# A nanobody against a bacterial carbonic anhydrase

The target was the carbonic anhydrase of Candidatus Magasanikbacteria bacterium.

Target sequence: MAKQIESALVRCMDYRLTSRVNTWMEEQGIMDMCDIISLAGASQAVVVDVDSPDARCLLRQIRLAKELHGIQTLYLMHHTDCGAYGGHGAFENETQEQEKHIADMHKAKKLIEEQFDTLSVVCVLAVMTSDTDIDFVEQE

Starting nanobody (both chains are numbered sequentially): EVQLVESGGGQVETGGSLRLSCQASGSTFDIVVMAWFRQRPGKEREFVATIWILDDYTTYGSSVKGRFTISRDNAKSTVYLQMNSLKPEDTAVYYCYANYFGRESWGQGTQVTVSS

The two are predicted to dock like this:
Amino acid sequence: MAKQIESALVRCMDYRLTSRVNTWMEEQGIMDMCDIISLAGASQAVVVDVDSPDARCLLRQIRLAKELHGIQTLYLMHHTDCGAYGGHGAFENETQEQEKHIADMHKAKKLIEEQFDTLSVVCVLAVMTSDTDIDFVEQE
Amino acid sequence: EVQLVESGGGQVETGGSLRLSCQASGSTFDIVVMAWFRQRPGKEREFVATIWILDDYTTYGSSVKGRFTISRDNAKSTVYLQMNSLKPEDTAVYYCYANYFGRESWGQGTQVTVSS
């Protein structure tokens, strides 16, 4: 009997996320009812080249979550100080860094919703205020 | 491991132009971004420009936007900084920077001096 769940989460592989993201999932009421899809840069691969191996892998996992588990919501989560984006050091300041992540998440959302028209995509930015403190900010 | 070597520094008059180069060698496959920073006399090192290797997206520091251009030559693992409309306050040691999945490499720096 295939278990039906409501959501999946795409997040970066960064180890600093694990504990705080689990707490965030509990706060959202999706802990233990959410598929996890984790890769370096989260949705970056889809934005850079939708035909890349990493993009194809990510999209296949989303399709499996939808087709096998019946997910209706996909959370796309990027985090600041992400190694796949070069960390904080690749940007002049925090504003520039957050804008890049937000823009990429919105592009990925558009691409994913075009391929999965019944799927609701919610973008979330995990703002790293320290290695252990994260503010989660849902994006429009 | 990535090694970075800058070249192209020197003296130039106000309003002039100069082009810096940075050659990367070693484990260059893993490079995510390359960037330029500078350290002006008596100041802390500051951001100048960044280029993402996968898609050539670029960002600039506010003090150089519109005057400086970062670019790269994929075949040569080389990043350039074209500096136009130079001012005395652009006088600094310019450092090449690479980030490869959380690891960092810095070049030794090249001096740019802009005379009045």

All structures and changes in binding described here were computed, and none was checked by experiment.

## CDR2 and its neighboring loops

V33L+W52E ranked worse than the starting design, which served as the first reference. Binder V33 in CDR1 had rested against target G86 and A90, while W52 in CDR2 hydrogen-bonded to the target's Y85 backbone and covered A90 and F91. The mutant could not be placed reliably. Replacing an indole with a carboxylate probably suited this nonpolar patch poorly, though the larger leucine may have contributed.

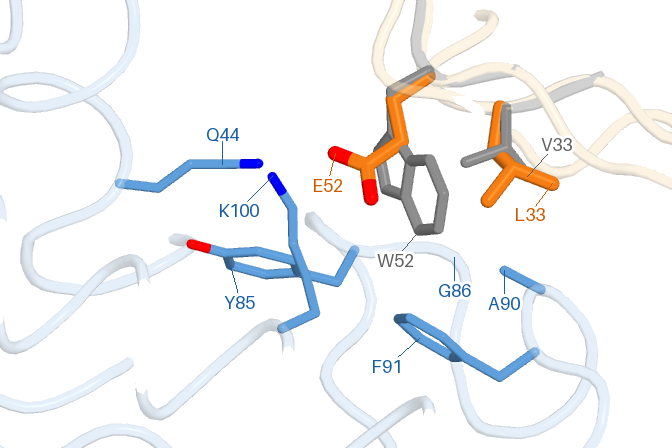
W52E and V33L overlaid on the earlier pose near target Y85, G86, A90 and F91, with old side chains gray, new ones orange and target residues blue. Each close-up shows one of several predicted models, with close polar atoms joined by dashes; only those that persist from model to model count as bonds in the text.

With D55P+T59S+Y97L, predicted binding was weaker. Binder T59 had leaned on target Q96, D55 had grazed V48 and K100, and Y97 in CDR3 had brushed G86 and G89. Proline restricts a loop's backbone and the other two mutations trim side chains, but the binding mode was too uncertain to say which mattered.

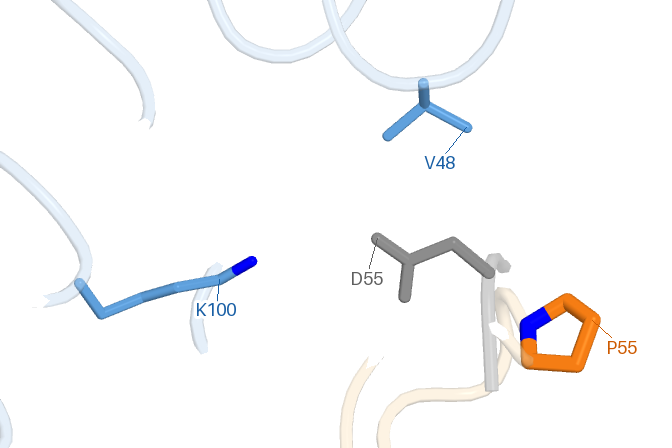
D55P overlaid on the earlier pose, beside target V48 and K100.

T50I+Y57R+G102V was predicted to be deleterious and gave no dependable complex. Binder T50 had touched target A90 and hydrogen-bonded to its backbone, Y57 had lain against K100, and G102 had skimmed G83. Isoleucine lacks the hydroxyl for that bond and arginine would bring positive charge toward a lysine, so either could have been costly.

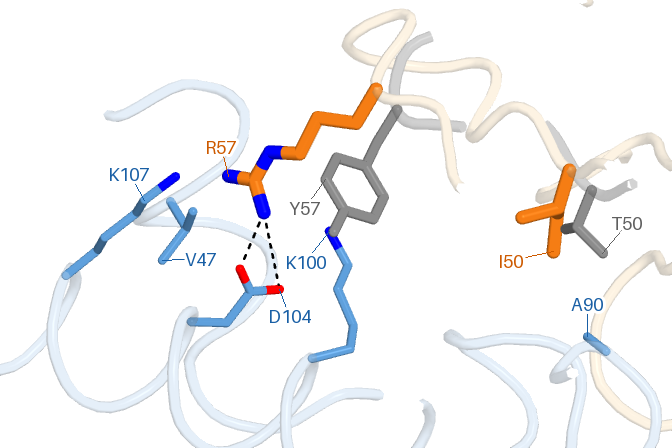
Y57R and T50I with target A90, K100, D104 and K107.

## CDR3 beside target G83 to G86

N99S ranked better and became the reference. The binder's asparagine had both touched target G86 and hydrogen-bonded to its backbone, whereas serine kept only the touch. The contacts do not explain the gain, although a smaller side chain may sit more easily against this loop.

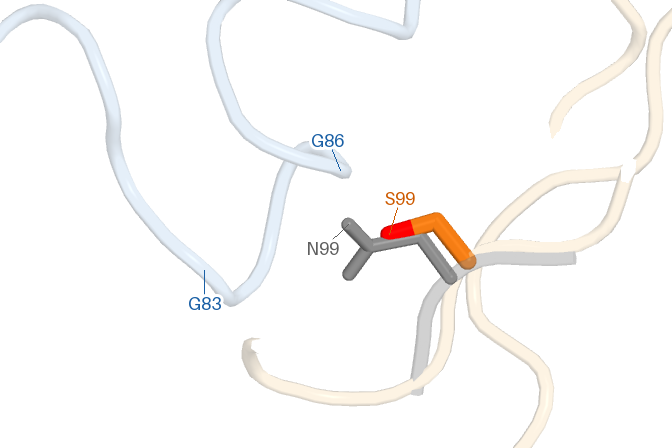
N99S beside target G83 and G86.

F101Y was predicted to be neutral and was not kept. Either ring at this binder position lay against target G83 and A84, small helical residues that leave room for a flat side chain. The added hydroxyl made no new bond.

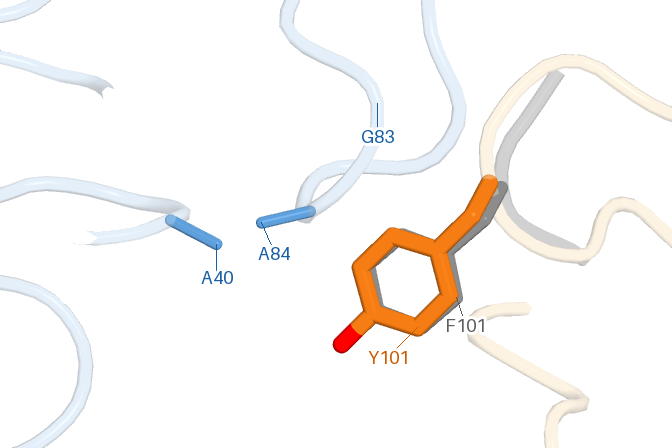
F101Y with target A40, G83 and A84.

The L54G+S99N+F101Y mutant was less likely to bind, by the model. Glycine gave up most of binder L54's contact with target V48, N99 regained its bond to G86, and Y101 retained A84 but not G83. Binder D55 also lost its hold on V48 and sat near the like charge of target D104. Undoing the favorable serine plausibly accounted for part of the decline.

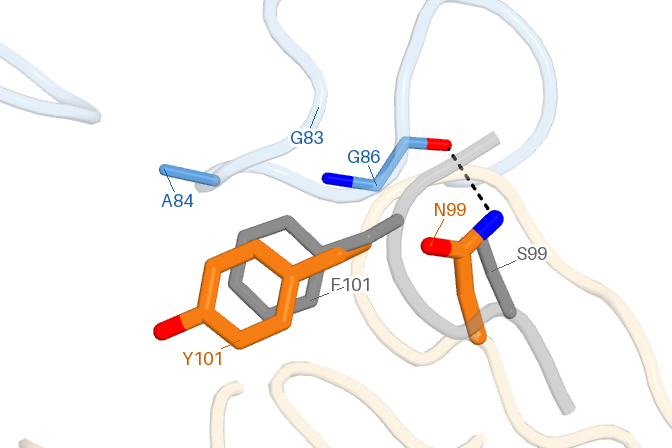
F101Y and S99N near target G83, A84 and G86.

## The CDR2 and CDR3 side chains

Y57W+F101T ranked far worse. Binder Y57 had contacted target K100, and F101 had covered G83 and A84. Tryptophan adds bulk at the first site and threonine removes the ring from the second, but without a trustworthy pose their effects could not be separated.

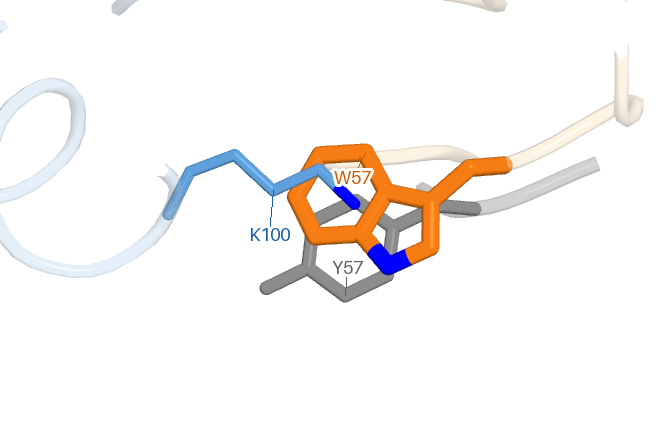
Y57W beside target K100.

Predicted binding was much weaker for T59S+Y97D, which also had no well-defined pose. Serine removed a methyl group from the binder residue facing target Q96. Aspartate put a charge where the binder's tyrosine had lightly met G86 and G89, glycines with no side chain to compensate it. Both mutations echoed changes in an earlier deleterious mutant, so either remained suspect.

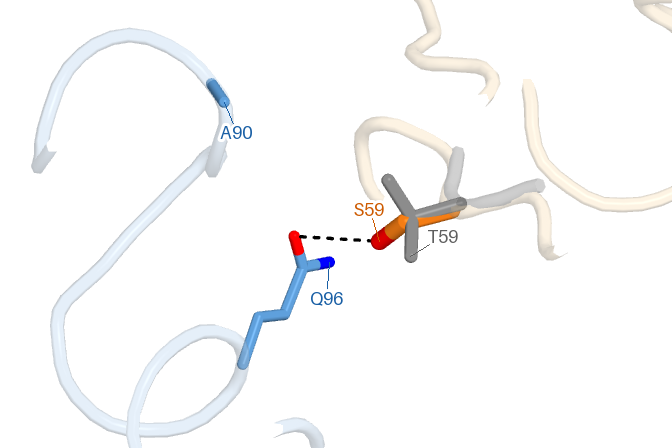
T59S with target A90 and Q96.

L54F+Y97H+F101Q was predicted to be strongly deleterious. It enlarged the binder side chain against target V48, changed the ring near G86 and G89, and put a flexible amide in place of the ring over G83 and A84. No convincing complex emerged, and any of the three could have been responsible.

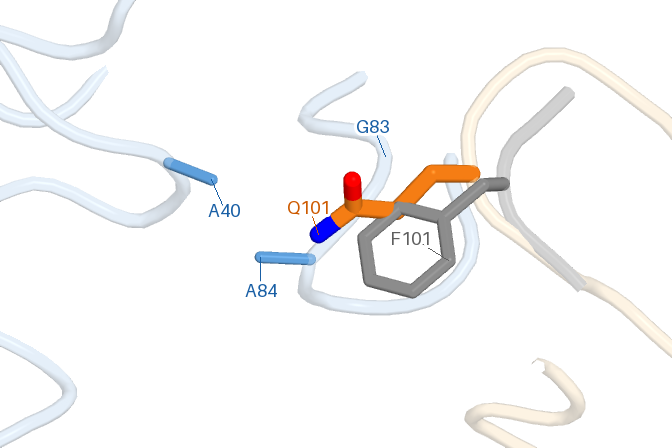
F101Q near target A40, G83 and A84.

## The CDR2 edge at target V48 and K100

L54W alone made the nanobody far less likely to bind, by the model. Binder L54 had fitted against the helical target residue V48, but with tryptophan the pose became unreliable. This suggested little room for a large aromatic group, consistent with the mutant carrying L54F.

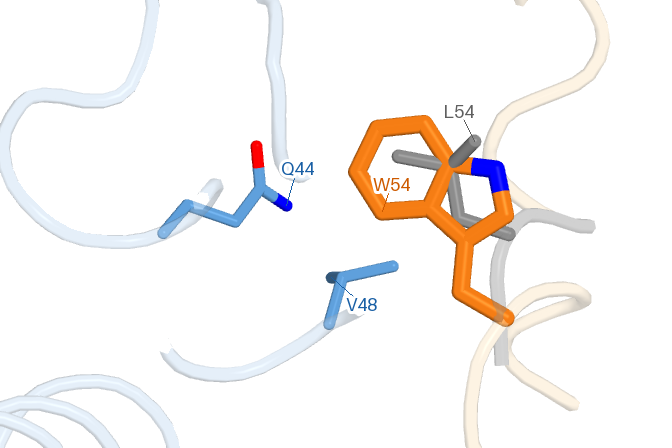
L54W beside target Q44 and V48.

Y57D+F101Y ranked far better, and both mutations entered the reference. Where the binder's tyrosine had simply lain against target K100, D57 formed a salt bridge with it. Binder W52 traded its contact with A90 for one with K100, framework F47 picked up A90, and Y101 stayed over G83 and A84. Because F101Y alone had been neutral on the same background, the gain most likely came from the aspartate and its charge pairing.

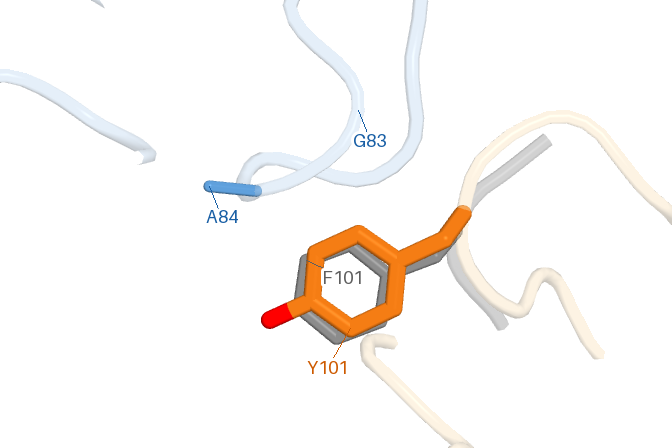
F101Y against target G83 and A84.

Predicted binding was stronger again with L54G+D55N+Y100E, which was carried forward. Binder G54 only grazed target V48, N55 kept the contact that D55 had made there, and position 100 in CDR3 had no lasting contact before or after. Binder V32 lost target Y85, and D57 lay near the like charge of target D104, so the contacts offered no clear explanation. Neutralizing binder position 55 may have helped, since the earlier L54G mutant had left its aspartate close to that same acidic residue.

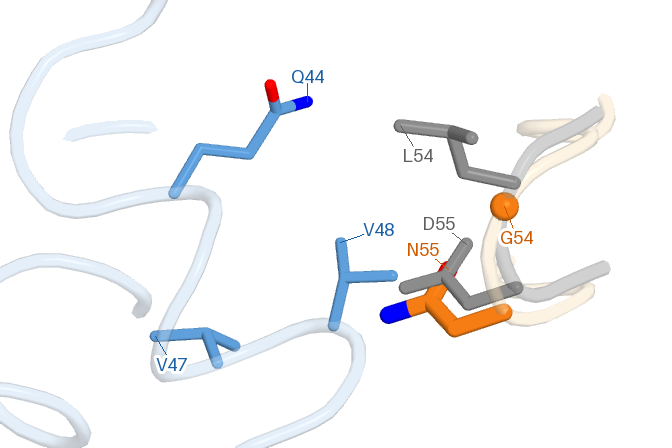
D55N and L54G near target Q44, V47 and V48.

G54S+N55M ranked worse. Binder S54 skimmed target V48 much as glycine had, and M55 reached Q44 as well as V48. The extra contact therefore brought no net benefit, perhaps because the loop depended on the backbone shapes that glycine and asparagine readily adopt.

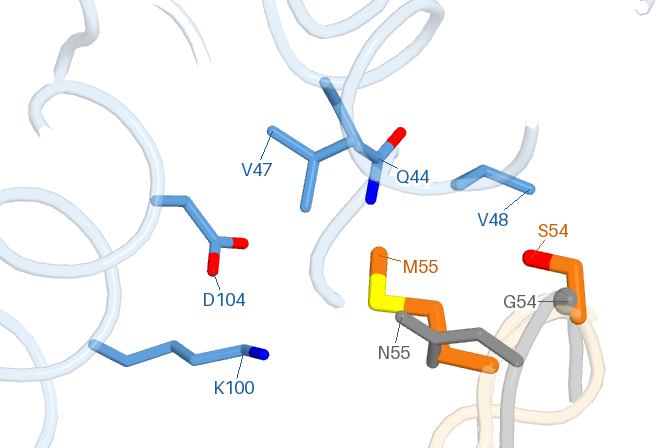
N55M and G54S with target Q44, V47, V48, K100 and D104.

## Around target A90

The model made T50D+D57N far less likely to bind and could not position it with confidence. Binder T50 had hydrogen-bonded to the target's A90 backbone, and D57 had paired with K100. Aspartate at 50 would put a charge against alanine, while asparagine at 57 cannot form a salt bridge. Removing the like-charge approach to target D104 apparently did not make up for these changes.

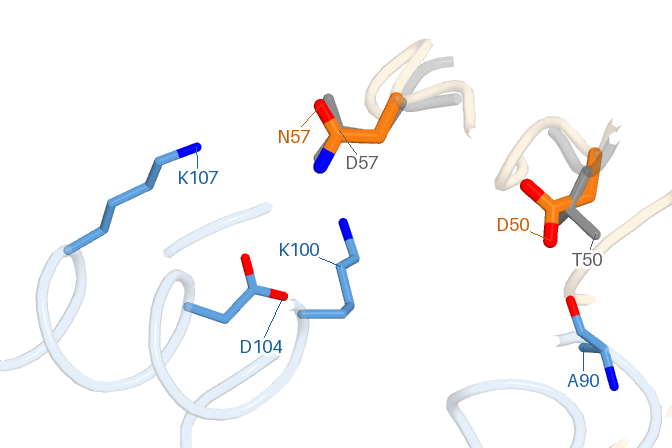
D57N and T50D near target A90, K100, D104 and K107.

T50L+E104V was predicted to be strongly deleterious. Binder L50 still touched target A90 but lacked the backbone hydrogen bond, and binder V33 lost its own contact with A90. Binder position 104 in CDR3 had no persistent contact as glutamate or valine. The change at 50 was thus the likelier cause, though it was not tested alone.

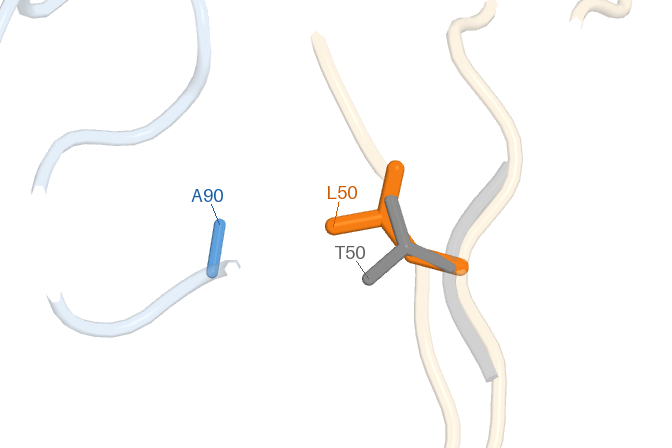
T50L against target A90.

## CDR1

F29S+V33A ranked better and became the reference. Binder position 29 made no steady contact in either form, and A33 only brushed target Y85 where valine had met G86 and A90. Losing contacts does not explain a gain, although the smaller residue may have let its neighbors settle closer to the target.

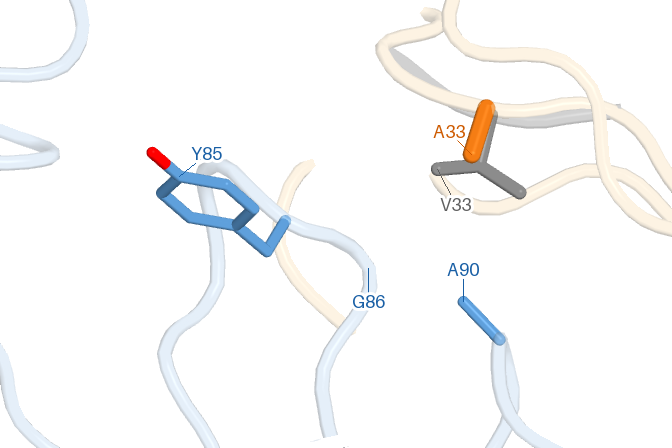
V33A with target Y85, G86 and A90.

## What this target wants from a binder

The best design carried F29S+V33A+L54G+D55N+Y57D+N99S+Y100E+F101Y. It ranked far better than the start, and its interface was predicted with confidence.

Final sequence: EVQLVESGGGQVETGGSLRLSCQASGSTSDIVAMAWFRQRPGKEREFVATIWIGNDDTTYGSSVKGRFTISRDNAKSTVYLQMNSLKPEDTAVYYCYASEYGRESWGQGTQVTVSS

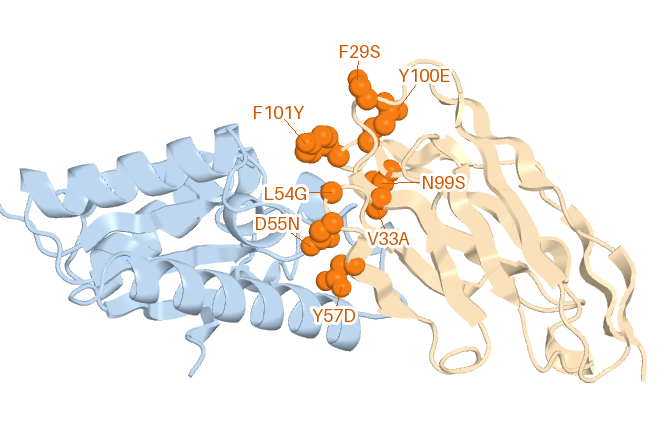
The whole final complex, with the target pale blue, the binder pale orange and side chains that differ from the start as orange spheres.

The predictions favor an aromatic and hydrogen-bonding core over target G83 to E92. Binder W52 bonded to the Y85 backbone and contacted Y85, F91 and K100, T50 bonded to the A90 backbone, and F47 covered A90, F91 and E92. Binder Y97 lay on G89, V32 on A84, and Y101, for which phenylalanine served about as well, on G83 and A84. Alongside this core, binder T59 and the Y60 backbone hydrogen-bonded to target Q96, and the S62 backbone to E92.

The clearest predicted gain came with an acidic side chain at binder 57, facing target K100. The model also favored serine over asparagine at binder 99 and, within combined mutants, alanine at 33 and glycine and asparagine at 54 and 55 beside target V48.

The predictions argue against a bulky aromatic at binder 54. They also discourage replacing T50, W52, T59 or Y97, or removing the ring at 101 or the charge at 57, although those changes were seen only in combinations.